# Tuning a helical minibinder against a bacterial adenylyltransferase

A binder at this site has to accommodate several kinds of chemistry at once. Nonpolar proline, leucine and isoleucine side chains lie near threonines, exposed backbone groups and charges of both signs, so covering one patch risks burying a polar neighbor without a partner. The target is a probable nicotinate-nucleotide adenylyltransferase from Candidatus Schekmanbacteria, and the binder is an 88-residue, three-helix protein. All structures here are computed, and every effect on binding is a prediction drawn from them.

Target sequence: MGIGILGGTFNPIHFGHLRAAEEVREEFNLQKIIFVPSAQPPHKNLKNIIPSNYRKEMVEIAIKGNPFFEVSAIEINREGNSYTIDTICDIKKNYKEDIFLISGVDTFKEFSTWRSVEELVKSCHFIVTSRPGRDLESLVSVLSNTVTKRFPSIVFSYEGVKGRSSVFNISSSSYKMFSMEITGLDLSATAIRENISKGKSIRYLTPAEVEEYIKENNLYK

Starting binder: MSEERRRRAEEFFEAFREIIEQAEEAIKTGDEKTVDEAMDEFEFVTEEYFEASEDADDEEFSEEFRELTEEFIAVRDAYDEREARRRR

This is the structural model for those sequences.
């Protein structure tokens, strides 16, 4: 039994996020999924990222009623830098179960750019998800040309299949990487924000209660 | 159609460049807080980039993003090396 961690901006959370989390939870028989909204960046490089407390509240609303889902404000409440390794280490203080970090395939292909990669691979399992039609087959090749090139002690090698996922050993770790295709919903937070700015409906892209919250707080206008 | 996605991708690339430039300048002036913030911002903007570009599999954009991440890694490696020496 394990604990899943799903980080993200959630600007806003939508059914794509929720379905990915639920499919992973079922497939890996996880005890729970902890959603971790990102903090507000201090930089003004992107103007569509609303204050983190709104994003956290929308996640709370969206997961209400699912006994396997929780939200943590740990990144929002952290003073200073907020790196994935810090989040994993802090969450591990509260759980004896193994931690499974859940990441989309495109994001994980950039793993070599993350802080403390060598420590992170020794701290948790990785569940890498893709929508149908995305190239999951190139993942190991990309990681070999990026992660292993920079950290030769980190090699991903195919072990086999477990259920719906491919299993990979990580040479410097007792933890593993799992890759799996999820039911893909053609949804994005960007498309939702664009619909709102153009006065178009977001009905059925996110839970109705999240939609109402967005309207009540005049978000993304 | 693809013009709107191209414009959006370019906005992200400009943000990445600005973050890298800010990190480089902060390193030169010893502004450790600004360096740390730039590193966090790069990761944050990367997540936003991939969430926004679900159908943008353009080879040209993939190459530009790779070049930016290589530049970012070089900046981060230089910073990490300096921090390791300072903390000894």

Each trial mutates the best design so far, called the reference. Mutations always refer to the binder.

## The central helix and its flanks

Carrying M39W/E54W, the binder forms a predicted interaction with the target that about matches that of the reference. In helix 2, W39 only grazes target Y83, where methionine had no steady contact. In the following loop, W54 gives up glutamate's backbone hydrogen bonds to target R131 and R134 but escapes the like charge of target D186. These effects may cancel, and neither mutation is kept.

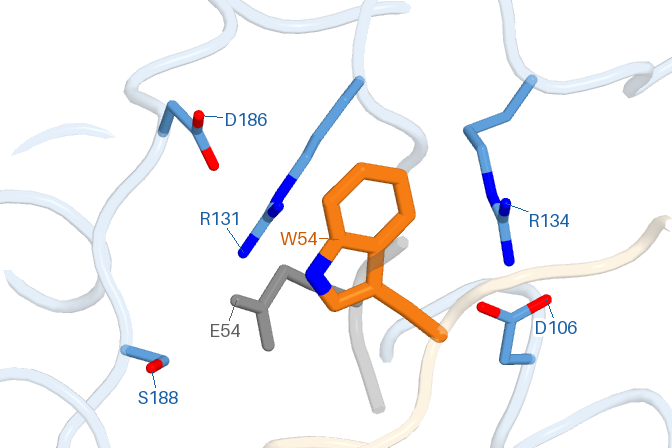
Close-up of E54W near target D106, R131, R134 and D186, with the old side chain gray, the new one orange and target residues blue. Only one of the repeated predictions is pictured each time, with dashes for its possible hydrogen bonds; only those that persist from model to model count as bonds in the text.

In trial 2, R5L/R76Q stabilizes the modeled complex and becomes the reference. Binder position 5 makes no steady contact either way. In helix 3, R76 hydrogen-bonded to the backbone of target T113 and W114; Q76 keeps the T113 bond and adds bonds to target R115 and R150. A neutral amide plausibly suits these arginines better than another positive charge, although the two mutations are not tested separately.

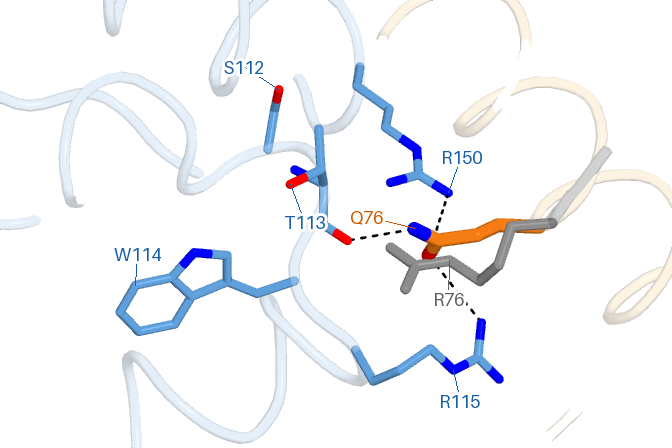
Close-up of R76Q with target T113, W114, R115 and R150.

With D40T/F50K/Q76K, the binder is predicted to underperform the reference by a wide margin, and the mutations are discarded. The model cannot place it reliably, so only the old contacts offer clues. Binder D40 bonded to the backbone of target S82, F50 rested against target D106 and E110, and Q76 bonded to target R115 and R150. Lysine at 76 could be repelled by those arginines, but any of the substitutions may contribute.

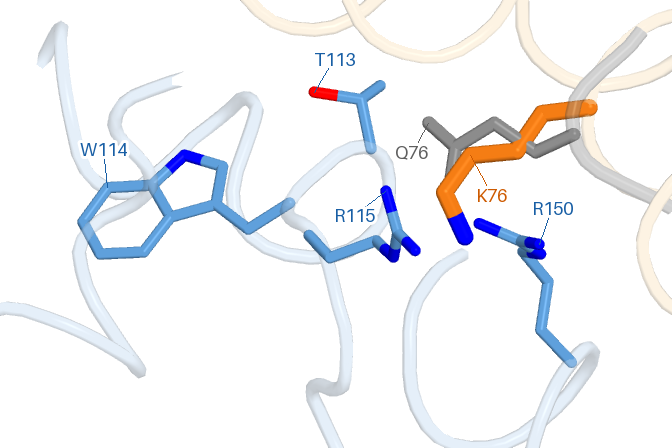
Close-up of Q76K with target T113, W114, R115 and R150.

Should the binder carry E11S/E41H/A52R/D80E, its predicted affinity will fall sharply. Again no dependable binding mode emerges, and the reference stays. Binder E11 had no steady contact, whereas E41 touched target P42, A52 touched target T190, and D80 formed a salt bridge with target R115. Arginine may be too bulky for the alanine's place, though the cause remains unresolved.

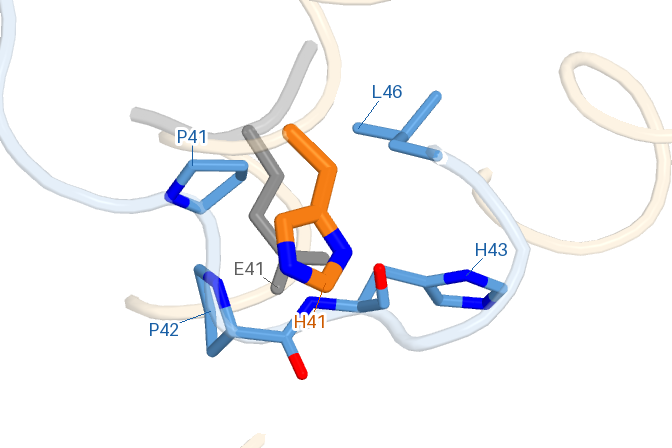
Close-up of E41H with target P41, P42, H43 and L46.

## Polar contacts along helices 2 and 3

Carrying D36E/E51D, the binder forms a stronger predicted interaction than the reference, and both mutations are kept. At the start of helix 2, E36 gains a hydrogen bond to target N81. At the far end, D51 retains glutamate's bond to the backbone of target A189 and also engages the backbone and side chain of target T190. The shorter carboxylate appears well placed to accept hydrogen bonds there, though either mutation could supply the gain.

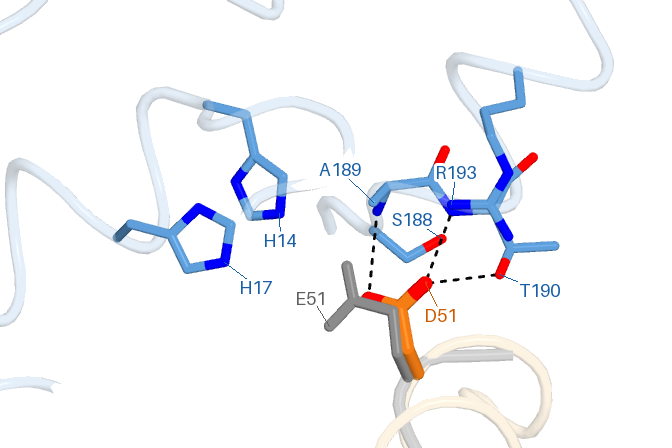
Close-up of E51D with target S188, A189, T190 and R193.

In trial 6, R7E/Q76M strongly destabilizes the modeled complex and is dropped. Binder position 7 has no steady contact before or after. M76 loses glutamine's hydrogen bonds to target T113, R115 and R150, and helix 2 contacts with target T9, S82 and Y83 also disappear. Methionine resembles glutamine in size but lacks its amide, which suggests that hydrogen bonding is what matters here.

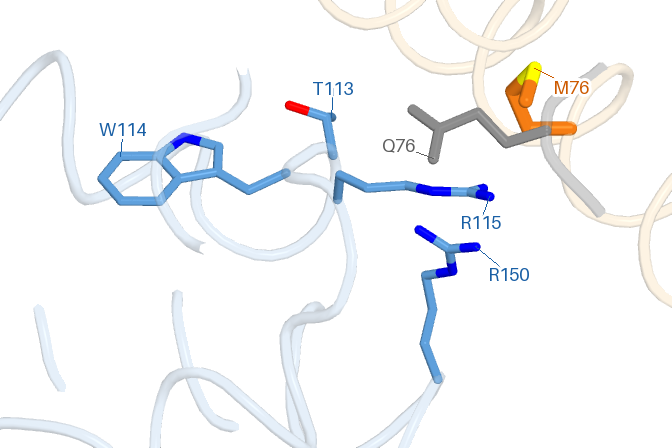
Close-up of Q76M with target T113, W114, R115 and R150.

With Q22D/E37N/I73V, the binder outperforms the reference in the prediction and replaces it. In helix 1, D22 forms a salt bridge with target K44, where glutamine merely brushed target H43. N37 stays against target P42 and hydrogen-bonds to target N81, previously reached through the binder backbone; binder E36 and D40 also gain bonds to N81. The smaller V73 preserves isoleucine's contacts with target T113 and R150. The added polar pairing is a plausible source of the gain.

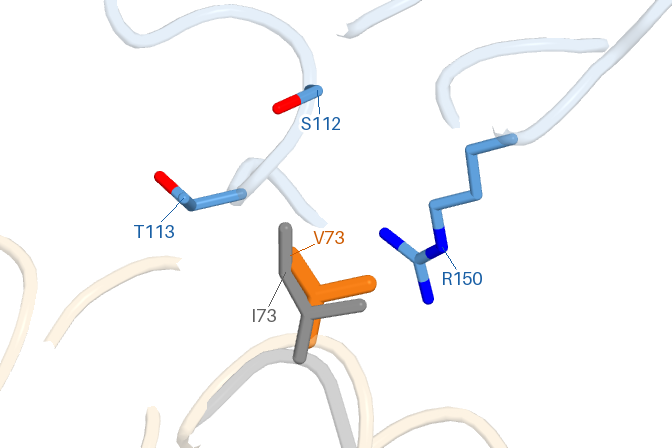
Close-up of I73V with target S112, T113 and R150.

## The end of helix 2 and neighboring surfaces

Should the binder carry F50I/D77S, its predicted affinity will hold roughly steady, so the reference is unchanged. Phenylalanine touched target D106, T107 and E110, while I50 reaches only D106. S77 loses aspartate's salt bridge with target R150. A new contact between binder T46 and target E110 may partly compensate.

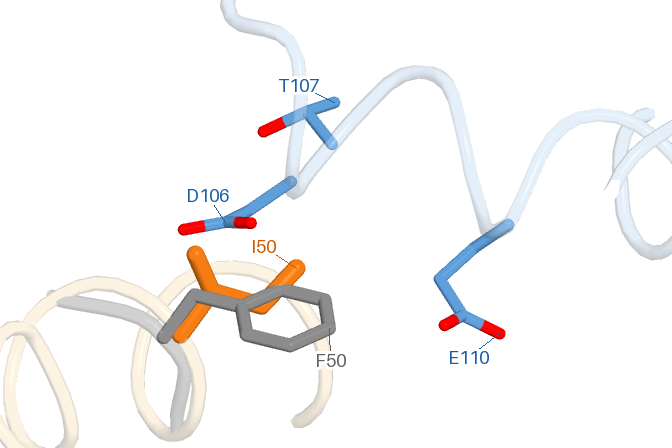
Close-up of F50I with target D106, T107 and E110.

Carrying E54I/D55N, the binder forms a modeled interaction about equal to that of the reference, and the pair is not adopted. Both loop positions now lack steady target contacts with either the old or the new side chains, which may explain why removing their charges matters little.

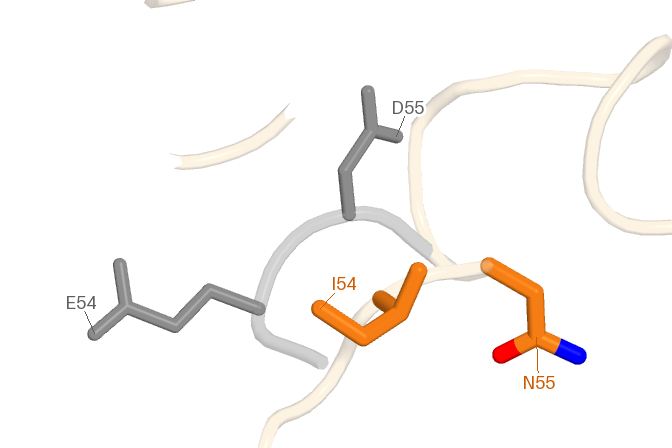
Close-up of E54I/D55N, with the old binder laid onto the new pose and no target residue near enough to be drawn.

In trial 10, A15I/F50I/E54I/E71D stabilizes the predicted complex, and the whole set is carried forward. In helix 1, I15 lies against target N45, which alanine scarcely reached. I50 again touches only target D106, and binder positions 54 and 71 have no steady contacts. Because F50I and E54I each appeared in a neutral trial, the larger side chain at 15 is a reasonable but unproven explanation.

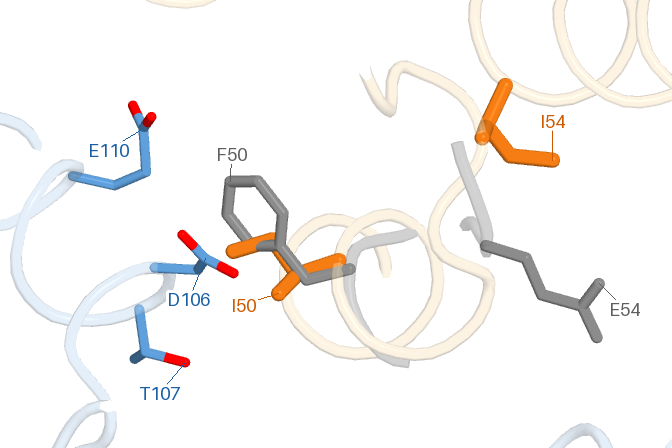
Close-up of F50I/E54I with target D106, T107 and E110.

With R8E/N37Q/F65L/D80L, the binder falls far below the reference in the prediction and is set aside. E8 turns a salt bridge with target E194 into a like-charge approach, and L80 forfeits the salt bridge with target R115. Q37 touches target P42 and H43 but loses the bond to target N81, as do binder E36 and D40. L65 hardly reaches target E110, which phenylalanine covered. A new salt bridge from binder E36 to target R115 apparently cannot offset these losses.

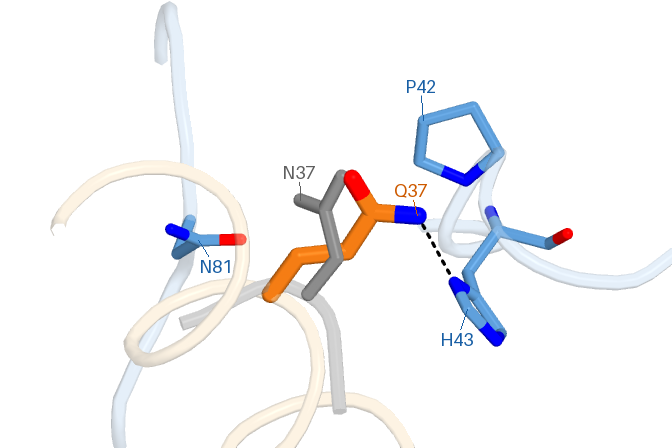
Close-up of N37Q with target P42, H43 and N81.

Should the binder carry D55N/D77S, its predicted affinity will fall, so neither mutation is retained. Binder position 55 remains without steady contact, while S77 again gives up the salt bridge with target R150. That loss is the visible cost, but both mutations appeared in neutral trials, so the bridge's value may depend on the surrounding design.

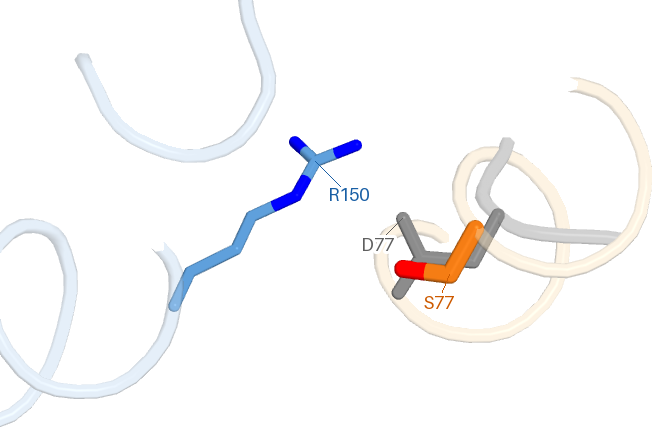
Close-up of D77S with target R150.

## The face of helix 2

Carrying E4D/E21R/T46L, the binder forms a predicted interaction comparable to that of the reference, which stays in place. Binder positions 4 and 21 have no steady contacts in either form. L46 settles against target E110, which threonine only skimmed, and binder E41 gains hydrogen bonds to target N45. These added contacts bring no clear benefit.

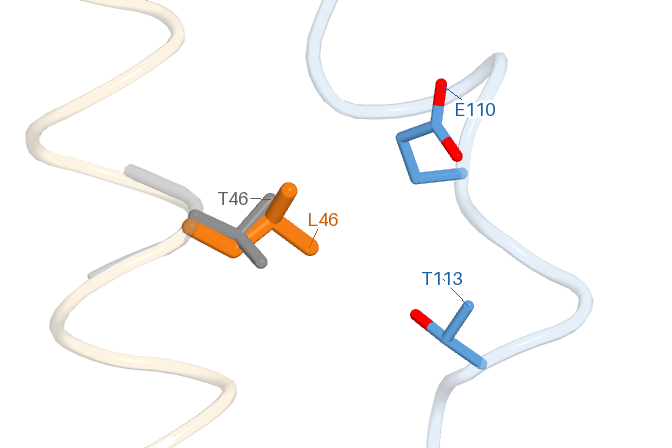
Close-up of T46L with target E110 and T113.

In trial 14, F44E/A52V destabilizes the modeled complex and is not kept. Binder F44 nestled among target T9, P41, L46 and I49. E44 hydrogen-bonds to target T9 and S38 and still touches P41, but leaves L46 and I49. V52 makes fuller contact with target T190 than alanine did. Putting a charge in place of a ring on this largely nonpolar patch is the likelier cost.

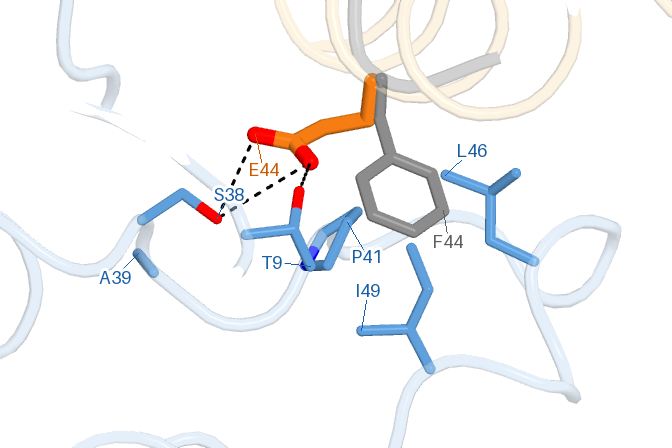
Close-up of F44E with target T9, S38, P41, L46 and I49.

With E41M/E48R, the binder is predicted to perform far worse than the reference, and the pair is dropped. The pose shifts, with M41 extending from target H43 to target P42 and L46. Binder E48 formed a salt bridge with target R193, whereas R48 pairs with target E75 and bonds to target T84. Binder contacts with target T9, N81 and R115 are lost, suggesting that the charge reversal may displace the helix despite finding new partners.

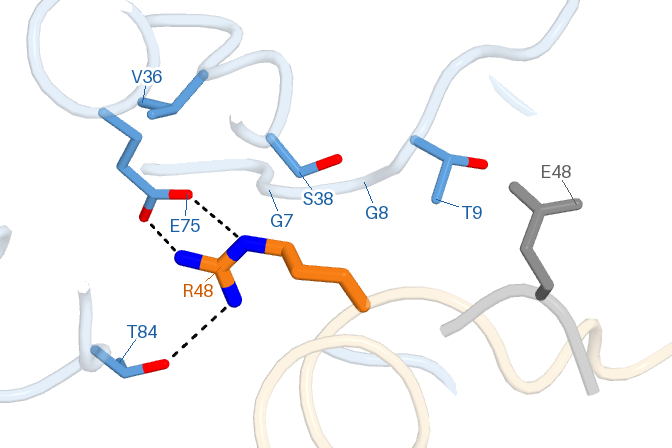
Close-up of E48R with target G7, G8, S38, E75 and T84, with the old binder laid onto the new pose.

Should the binder carry I19V/T46L/F65K, its predicted affinity will drop steeply, and the reference stands. The model finds no reliable placement. Binder I19 had no steady target contact, and T46L was tolerated earlier. Suspicion therefore falls on F65K, which removes the ring beside target E110, although an effect of I19V on the binder's own fold cannot be excluded.

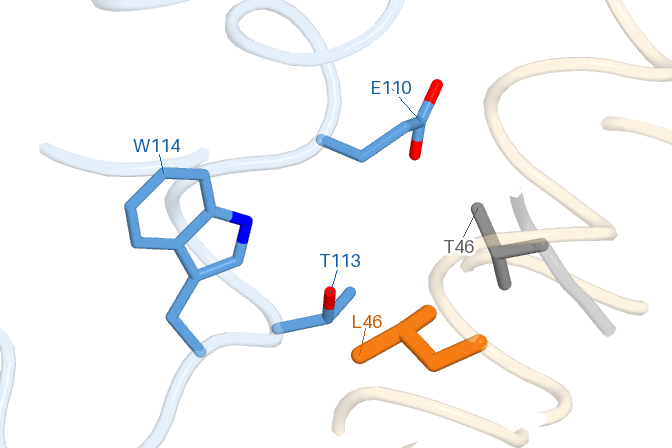
Close-up of T46L with target E110, T113 and W114, with the variant laid onto the earlier design's pose.

## The resulting interface

The best design comes from trial 10 and carries R5L/A15I/Q22D/D36E/E37N/F50I/E51D/E54I/E71D/I73V/R76Q. It is predicted to bind far better than the starting binder, with a confidently modeled interface.

Final binder: MSEELRRRAEEFFEIFREIIEDAEEAIKTGDEKTVENAMDEFEFVTEEYIDASIDADDEEFSEEFRELTEDFVAVQDAYDEREARRRR

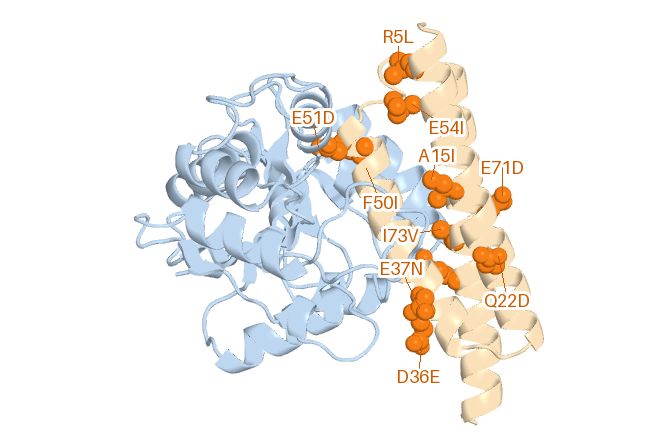
The whole final complex, with the target pale blue, the binder pale orange and side chains that differ from the start as orange spheres.

Because mutations were tested in groups, individual preferences remain inferences. On helix 2, the predictions favor an aromatic binder F44 against target P41, L46 and I49, and an acidic E48 opposite target R193. Hydrogen bonds hold both ends of this helix: binder E36, N37 and D40 engage target N81, while E47 engages target T9 and D51 engages target A189 and T190.

On helix 3, the predictions favor a neutral amide at binder position 76, bonded to target T113 and R115. They also favor keeping binder F65 against target E110, a branched nonpolar residue at 73, and aspartates at 80 and, less certainly, 77, facing target R115 and R150 respectively. On helix 1, binder R8 complements target E194, and I15 covers target N45. Binder position 50 accepts phenylalanine or isoleucine, and loop position 54 is permissive.

The models argue against charge reversal at binder positions 8 and 48, a charge at 44, lysine or methionine at 76 and, more tentatively, lysine at 50 or 65. They favor contacts matched to the target's local chemistry over added contact alone.